Researcher: A phenylalanine on a loop stands out at this site on the target, a thermonuclease family protein from Nitrospirota.

The target sequence is: MNPKIVHTLLSLVLPLTLCFPWNSHAADFSGPVVSVLDGDTLEVLHNQRPERIRLSGIDCPEKRQAYGQKAKHAASDLAFGKEVTVQTYSHDKYKRTIGDVILPDGMNLNQELVKQGWCWWYRKYAPGDTVLEGLERDAREGRKGLWADPQPVPPWDYRRSRRTRNPMR

The starting design, a 76-residue minibinder with two helices, is: SRMTKRERAPVMKRVLPMMKKMLEQLEEKARKAGGNVSEDEKERISELRAKIDELEEEYRELRAKVAAGDDDDDDD

Backbone model:
Amino acid sequence: MNPKIVHTLLSLVLPLTLCFPWNSHAADFSGPVVSVLDGDTLEVLHNQRPERIRLSGIDCPEKRQAYGQKAKHAASDLAFGKEVTVQTYSHDKYKRTIGDVILPDGMNLNQELVKQGWCWWYRKYAPGDTVLEGLERDAREGRKGLWADPQPVPPWDYRRSRRTRNPMR
Amino acid sequence: SRMTKRERAPVMKRVLPMMKKMLEQLEEKARKAGGNVSEDEKERISELRAKIDELEEEYRELRAKVAAGDDDDDDD
Repeated sequence: MNPKIVHTLLSLVLPLTLCFPWNSHAADFSGPVVSVLDGDTLEVLHNQRPERIRLSGIDCPEKRQAYGQKAKHAASDLAFGKEVTVQTYSHDKYKRTIGDVILPDGMNLNQELVKQGWCWWYRKYAPGDTVLEGLERDAREGRKGLWADPQPVPPWDYRRSRRTRNPMR
Repeated sequence: SRMTKRERAPVMKRVLPMMKKMLEQLEEKARKAGGNVSEDEKERISELRAKIDELEEEYRELRAKVAAGDDDDDDD
């Protein structure tokens, strides 16, 4: 029997009524952050391997874009080496887990990065997220982080301009 | 503010032993499997070892720079 299967069965039996932890609970996991690749991408140990996490609902400046290194450092300062909970929503075509990262003090990393002005609310993929909308608005009004720039470029526009100049990106 | 070399080194010092202990547990489980290690388990061992090696190299370089008094992340 696969040890993962035995571990899962023990979790499922505990409630006696086949209390299916709601779908998000079955996918949630905890582990230490062992890499921060950019502002919206990090790795968390899960099942003894580095699992790549894409932060849901936000978009951070690219590594070579203005504020990209600052967004990466902000994410690293908040999360690197900490035991986090990953609330899994989906997986993308690159095998990244799409989710929210919850710090040990209960802070939502996705939201904190927008609140501090390091990342954008990704309206295209999180339409109607009034929490992220409000956090971005407040950061923009307070000129926090990247919003101190009078002409900030969204990462999706930066990526489009790079594709036009260099189609292989 | 940005995590400096002095601040990052202690975090790595805590994280690396935990990962190495995890790797030891994986390797012991593989030995107890009597040589019938799944491809998934082989991949986990390989991926974890590669990440440990990456972090050990970074930590070694960081310690050398801190010991030499070179604690300025902006000049990396």

How do they meet?

Modeller: Nothing here has been measured; the structures and all effects on binding are a model's predictions. The binder's first helix lays nonpolar side chains against the target's Phe80, Pro32, Val34 and Leu45. Its second helix forms salt bridges with the target's Arg49 and Glu43.

Researcher: What do the binder mutations p.Arg8Leu and p.Met19Trp do?

Modeller: They are expected to hurt. In the first helix, Arg8 grazes target Ser76 and Phe80, while Met19 rests on target Val34. The variant has no reliable placement, so its contacts are unknown. Tryptophan may be too bulky there.

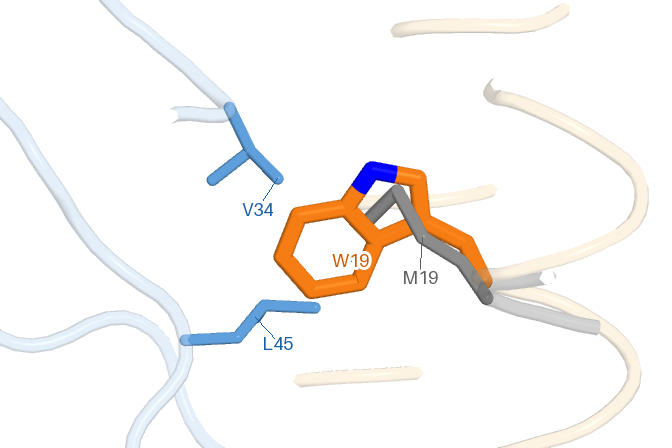
Binder p.Met19Trp is overlaid on the earlier pose, old side chain gray and new orange, with target Val34 and Leu45 blue. Throughout, dashed lines are the polar contacts of just the one model drawn; the text goes by what most predictions agree on, which may be fewer bonds.

Researcher: And p.Ser1His with p.Arg8Val?

Modeller: This pair is also expected to hurt. Ser1, in the opening loop, only brushes target Asp77, and Arg8 is similarly peripheral. Such faint contacts don't explain the result.

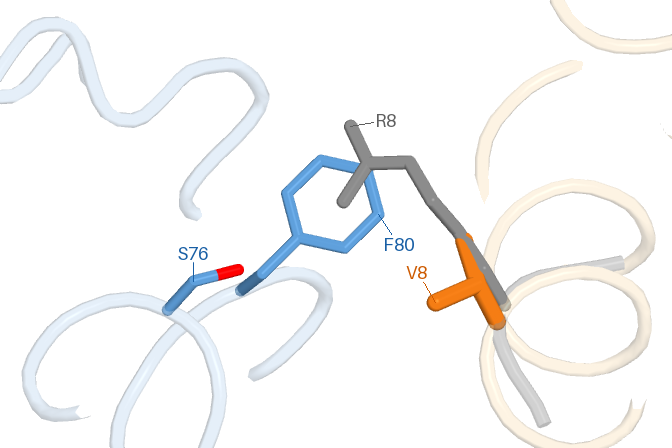
Binder p.Arg8Val is shown with target Ser76 and Phe80.

Researcher: What about p.Arg44Gln and p.Glu47Asp, in the second helix?

Modeller: Expect them to hurt. Arg44 hydrogen-bonds to the backbone of target Asn47 and lies against target Arg49, with which Glu47 forms a salt bridge. Aspartate keeps the negative charge but may lack the reach.

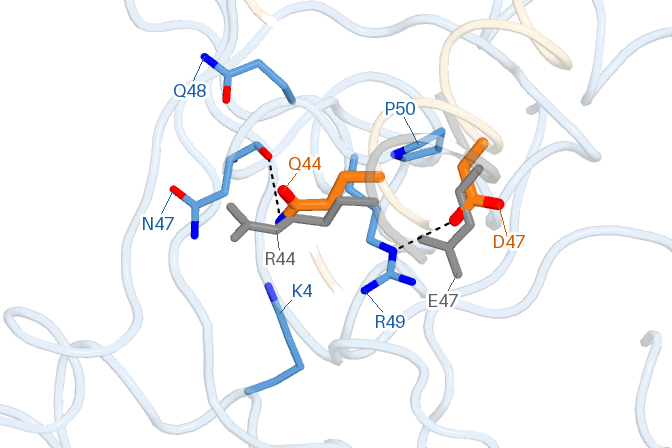
Binder p.Arg44Gln and p.Glu47Asp appear with target Asn47, Arg49 and Pro50.

Researcher: How do p.Asp40Ala and p.Arg44Glu fare?

Modeller: They are predicted to hurt. Asp40 holds target Arg49 through a backbone hydrogen bond and a salt bridge, and alanine cannot supply the latter. Glutamate at 44 should relieve the repulsion between the arginines, yet no dependable arrangement emerges.

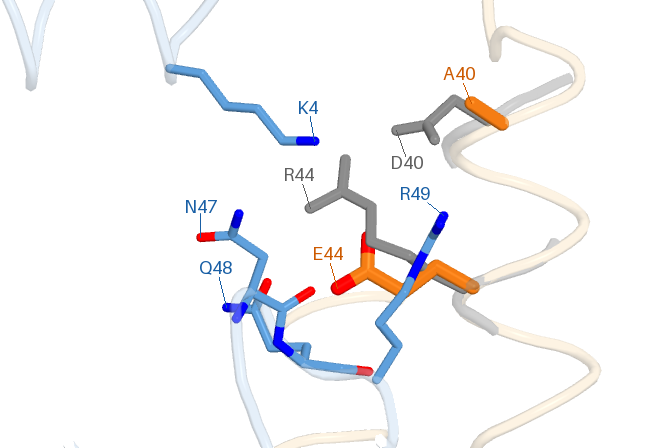
Binder p.Asp40Ala and p.Arg44Glu are overlaid on the earlier pose beside target Asn47, Gln48 and Arg49.

Researcher: And p.Arg2Leu with p.Arg44Leu?

Modeller: That combination is expected to hurt. Arg2, in the opening loop, scarcely reaches target Asp77. Leucine at 44 cannot make arginine's hydrogen bond to target Asn47, a possible cost, though the mutations aren't separated.

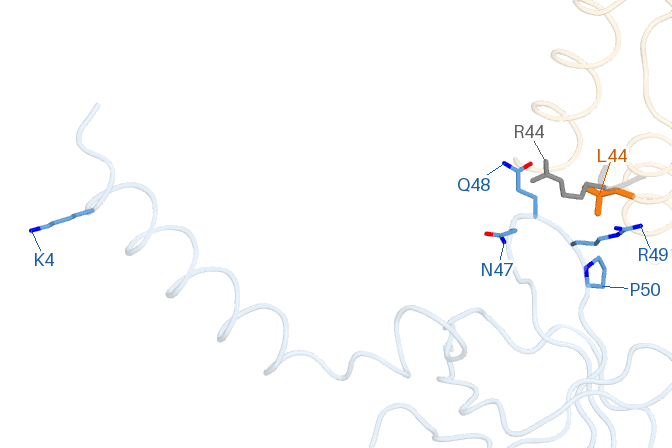
Binder p.Arg44Leu is shown with target Asn47, Gln48 and Arg49.

Researcher: What comes of p.Met18Ile and p.Lys51Tyr?

Modeller: The expectation is that they hurt. Met18 in the first helix leans on target Pro32. Lys51 in the second hydrogen-bonds to target Ser35, pairs with target Glu43 and touches target Pro50. Tyrosine gives up the charge, and its rigid ring may fit poorly.

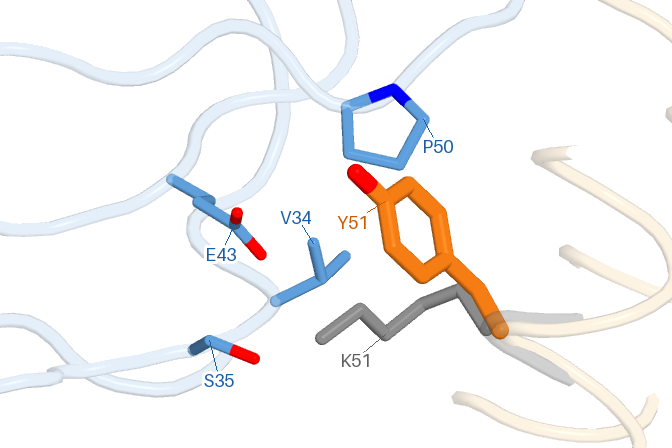
Binder p.Lys51Tyr is overlaid on the earlier pose near target Ser35, Glu43 and Pro50.

Researcher: This round combines p.Leu26Met, p.Glu43Arg, p.Leu48Tyr and p.Leu55Arg.

Modeller: Together they are expected to hurt. Leu26 in the first helix meets target Gln48. In the second, the binder's own Glu43 skims target Arg49, Leu48 skims target Leu45, Gln48 and Pro50, and Leu55 skims target Val34. The new arginines could be unwelcome, one near a like charge and one near a nonpolar patch.

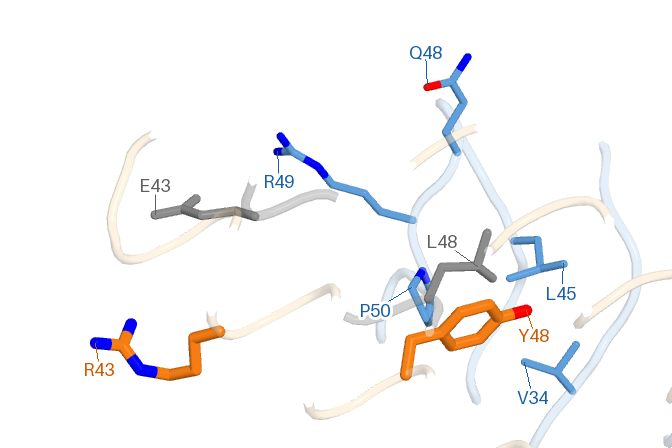
Binder p.Leu48Tyr and p.Glu43Arg appear with target Leu45, Gln48, Arg49 and Pro50.

Researcher: What if p.Arg44Glu comes with p.Glu47Ile?

Modeller: That is predicted to hurt too. Isoleucine cannot keep Glu47's salt bridge to target Arg49. Both rounds with glutamate at 44 also remove an acidic partner of that arginine, so the charge reversal alone remains untested.

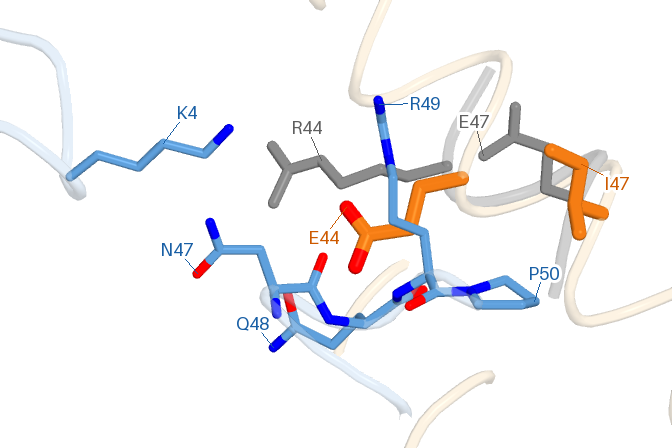
Binder p.Arg44Glu and p.Glu47Ile are overlaid on the earlier pose beside target Asn47, Arg49 and Pro50.

Researcher: And p.Val11Ala, p.Met22Gln, p.Leu26Phe and p.Leu48Phe?

Modeller: These are expected to hurt, leaving the starting design as the incumbent. In the first helix, Val11 sits against target Phe80, and Met22 against target Leu45 and Gln48. Alanine and glutamine offer less nonpolar surface, while the phenylalanines might crowd target Gln48.

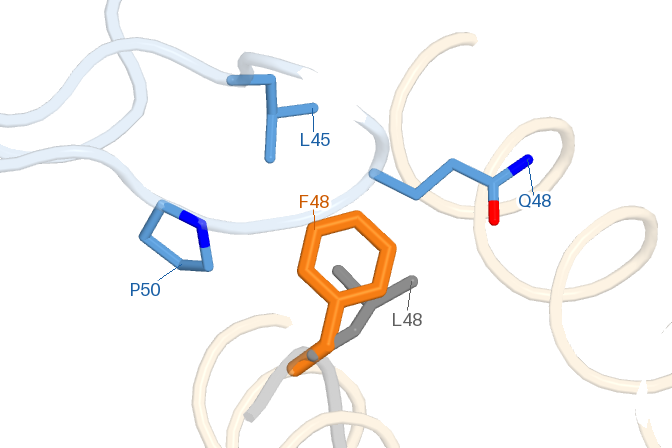
Binder p.Leu48Phe is shown with target Leu45, Gln48 and Pro50.

Researcher: What about p.Met19Val with p.Leu62Ile?

Modeller: They are expected to help greatly, and both enter the incumbent. Val19 keeps methionine's contact with target Val34, while position 62, in the second helix, has no lasting target contact before or after. Elsewhere, binder Val15 now settles on target Val34, and binder Leu48 on target Pro50. A compact valine may let the helices seat more snugly, though Ile62 could contribute indirectly.

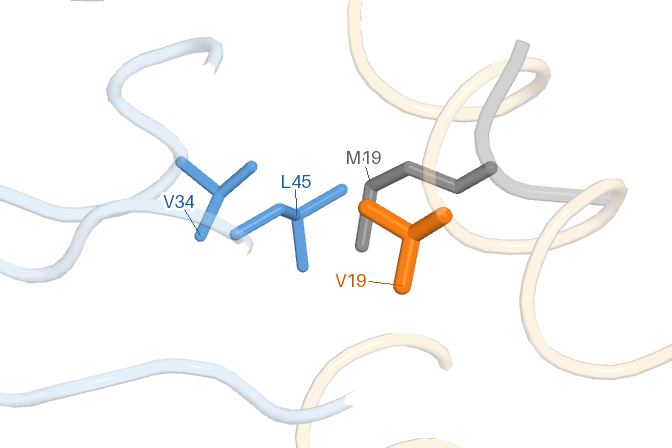
Binder p.Met19Val is shown with target Val34 and Leu45.

Researcher: On that incumbent, what do p.Arg8Lys, p.Val11Ile, p.Lys51Leu and p.Val66Ile do?

Modeller: The set is expected to help and is carried forward. Lys8 and Ile11 both stay against target Phe80, although Arg8's hydrogen bond to target Ser76, present in the previous incumbent, is lost. Leu51 gives up the target's Ser35 and the salt bridge to its Glu43, keeps its Pro50 and gains its Val34. Position 66, in the second helix, stays off the interface. Nonpolar packing may outweigh the lost polar bonds, but no single mutation can take the credit.

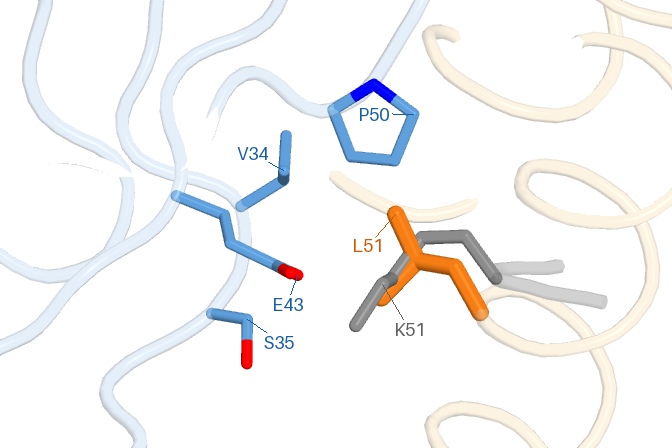
Binder p.Lys51Leu appears with target Val34, Ser35, Glu43 and Pro50.

Researcher: How about p.Val15Ala and p.Arg44Ala?

Modeller: Expect them to hurt badly. Val15 in the first helix spans target Val34 and Phe80. Arg44 now hydrogen-bonds to target Gln48 and lies along it and target Arg49. Alanines are probably too short to maintain these contacts, and the variant cannot be placed with confidence.

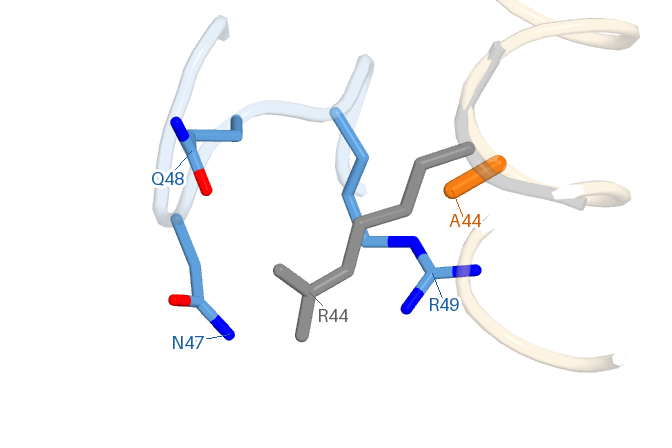
Binder p.Arg44Ala is overlaid on the earlier pose near target Asn47, Gln48 and Arg49.

Researcher: And p.Met22Val with p.Asp74Phe?

Modeller: This pair is expected to help, and joins the incumbent. Val22 retains methionine's contacts with target Leu45 and Gln48. In the binder's acidic tail, Asp74 has no stable partner, whereas Phe74 rests against target His73. That added ring contact may be the gain, though valine could share in it.

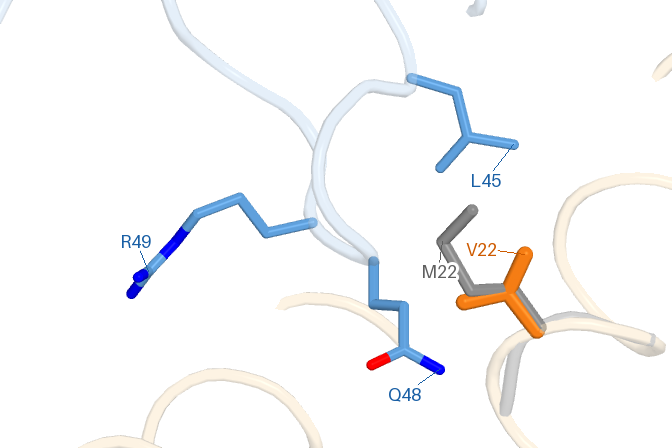
Binder p.Met22Val is shown with target Leu45, Gln48 and Arg49.

Researcher: What do p.Arg44Asn and p.Leu51Gln do?

Modeller: They are predicted to hurt severely. Arg44 lies along target Arg49, and Leu51 covers target Val34 and Pro50. Asparagine has less reach, and glutamine brings a polar amide that probably suits this nonpolar patch poorly.

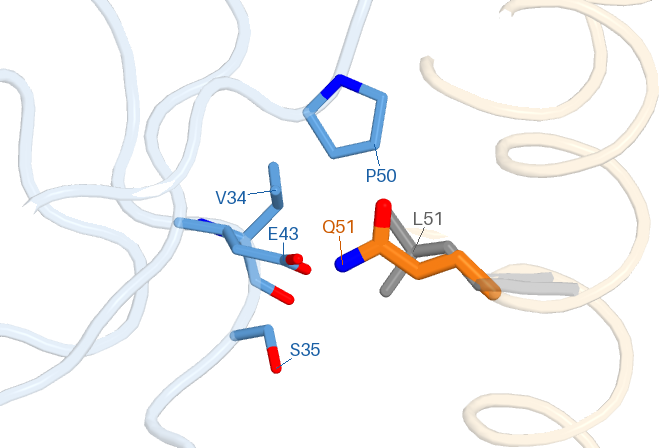
Binder p.Leu51Gln is overlaid on the earlier pose beside target Val34 and Pro50.

Researcher: And p.Met3Leu, p.Arg14Gln, p.Leu55Glu and p.Phe74Leu?

Modeller: They are expected to hurt a great deal. Met3 in the opening loop touches target Asp77, and Arg14 in the first helix hydrogen-bonds to the backbone of target Gly81. Leu55 grazes target Val34 and Phe80, and Phe74 meets target His73. Losing the hydrogen bond or the ring, or putting charge near nonpolar surface, could each contribute.

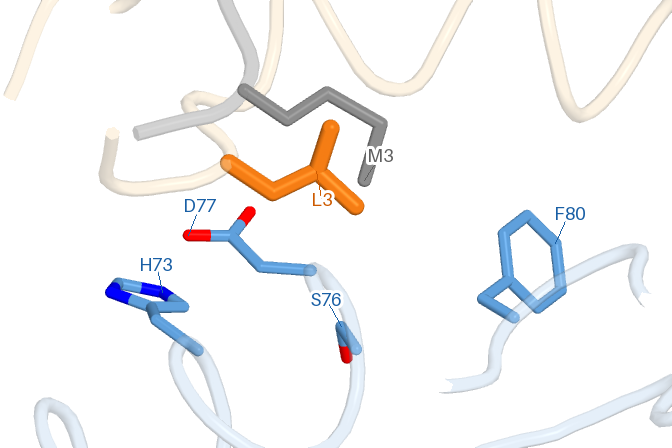
Binder p.Met3Leu appears with target His73, Ser76, Asp77 and Phe80.

Researcher: Which design is best overall?

Modeller: The incumbent carrying p.Arg8Lys, p.Val11Ile, p.Met19Val, p.Met22Val, p.Lys51Leu, p.Leu62Ile, p.Val66Ile and p.Asp74Phe. It is predicted to be far better than the start, with a confidently modelled interface.

Its sequence is: SRMTKREKAPIMKRVLPMVKKVLEQLEEKARKAGGNVSEDEKERISELRALIDELEEEYREIRAKIAAGDDDDFDD

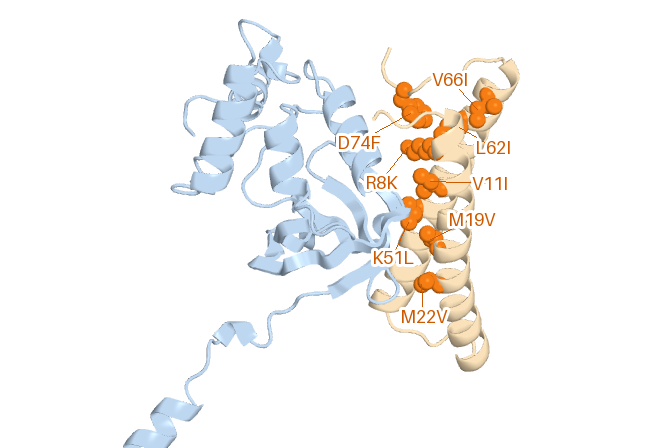
The whole final complex shows the target pale blue and the binder pale orange, with side chains that differ from the start as orange spheres.

Researcher: So what does this target want from a binder?

Modeller: The predictions favor nonpolar coverage of the target's Phe80, Val34, Leu45 and Pro50. Binder Lys8, Ile11, Met12 and Val15 gather around the phenylalanine. Compact valines at 15, 19 and 22 and leucines at 48 and 51 cover the rest. At the edges, they favor keeping binder Asp40 and Glu47 paired with target Arg49, Arg14 at the backbone of target Gly81, and Phe74 on target His73.

They also favor keeping binder Arg44 despite the nearby like charge, since every variant replacing it fares worse. They lean against aromatic rings at binder positions 19, 48 and 51, alanine at 11 or 15, glutamine at 22 or 51, and charge at 55. Every round changes several residues, so each preference is an inference from combined mutations.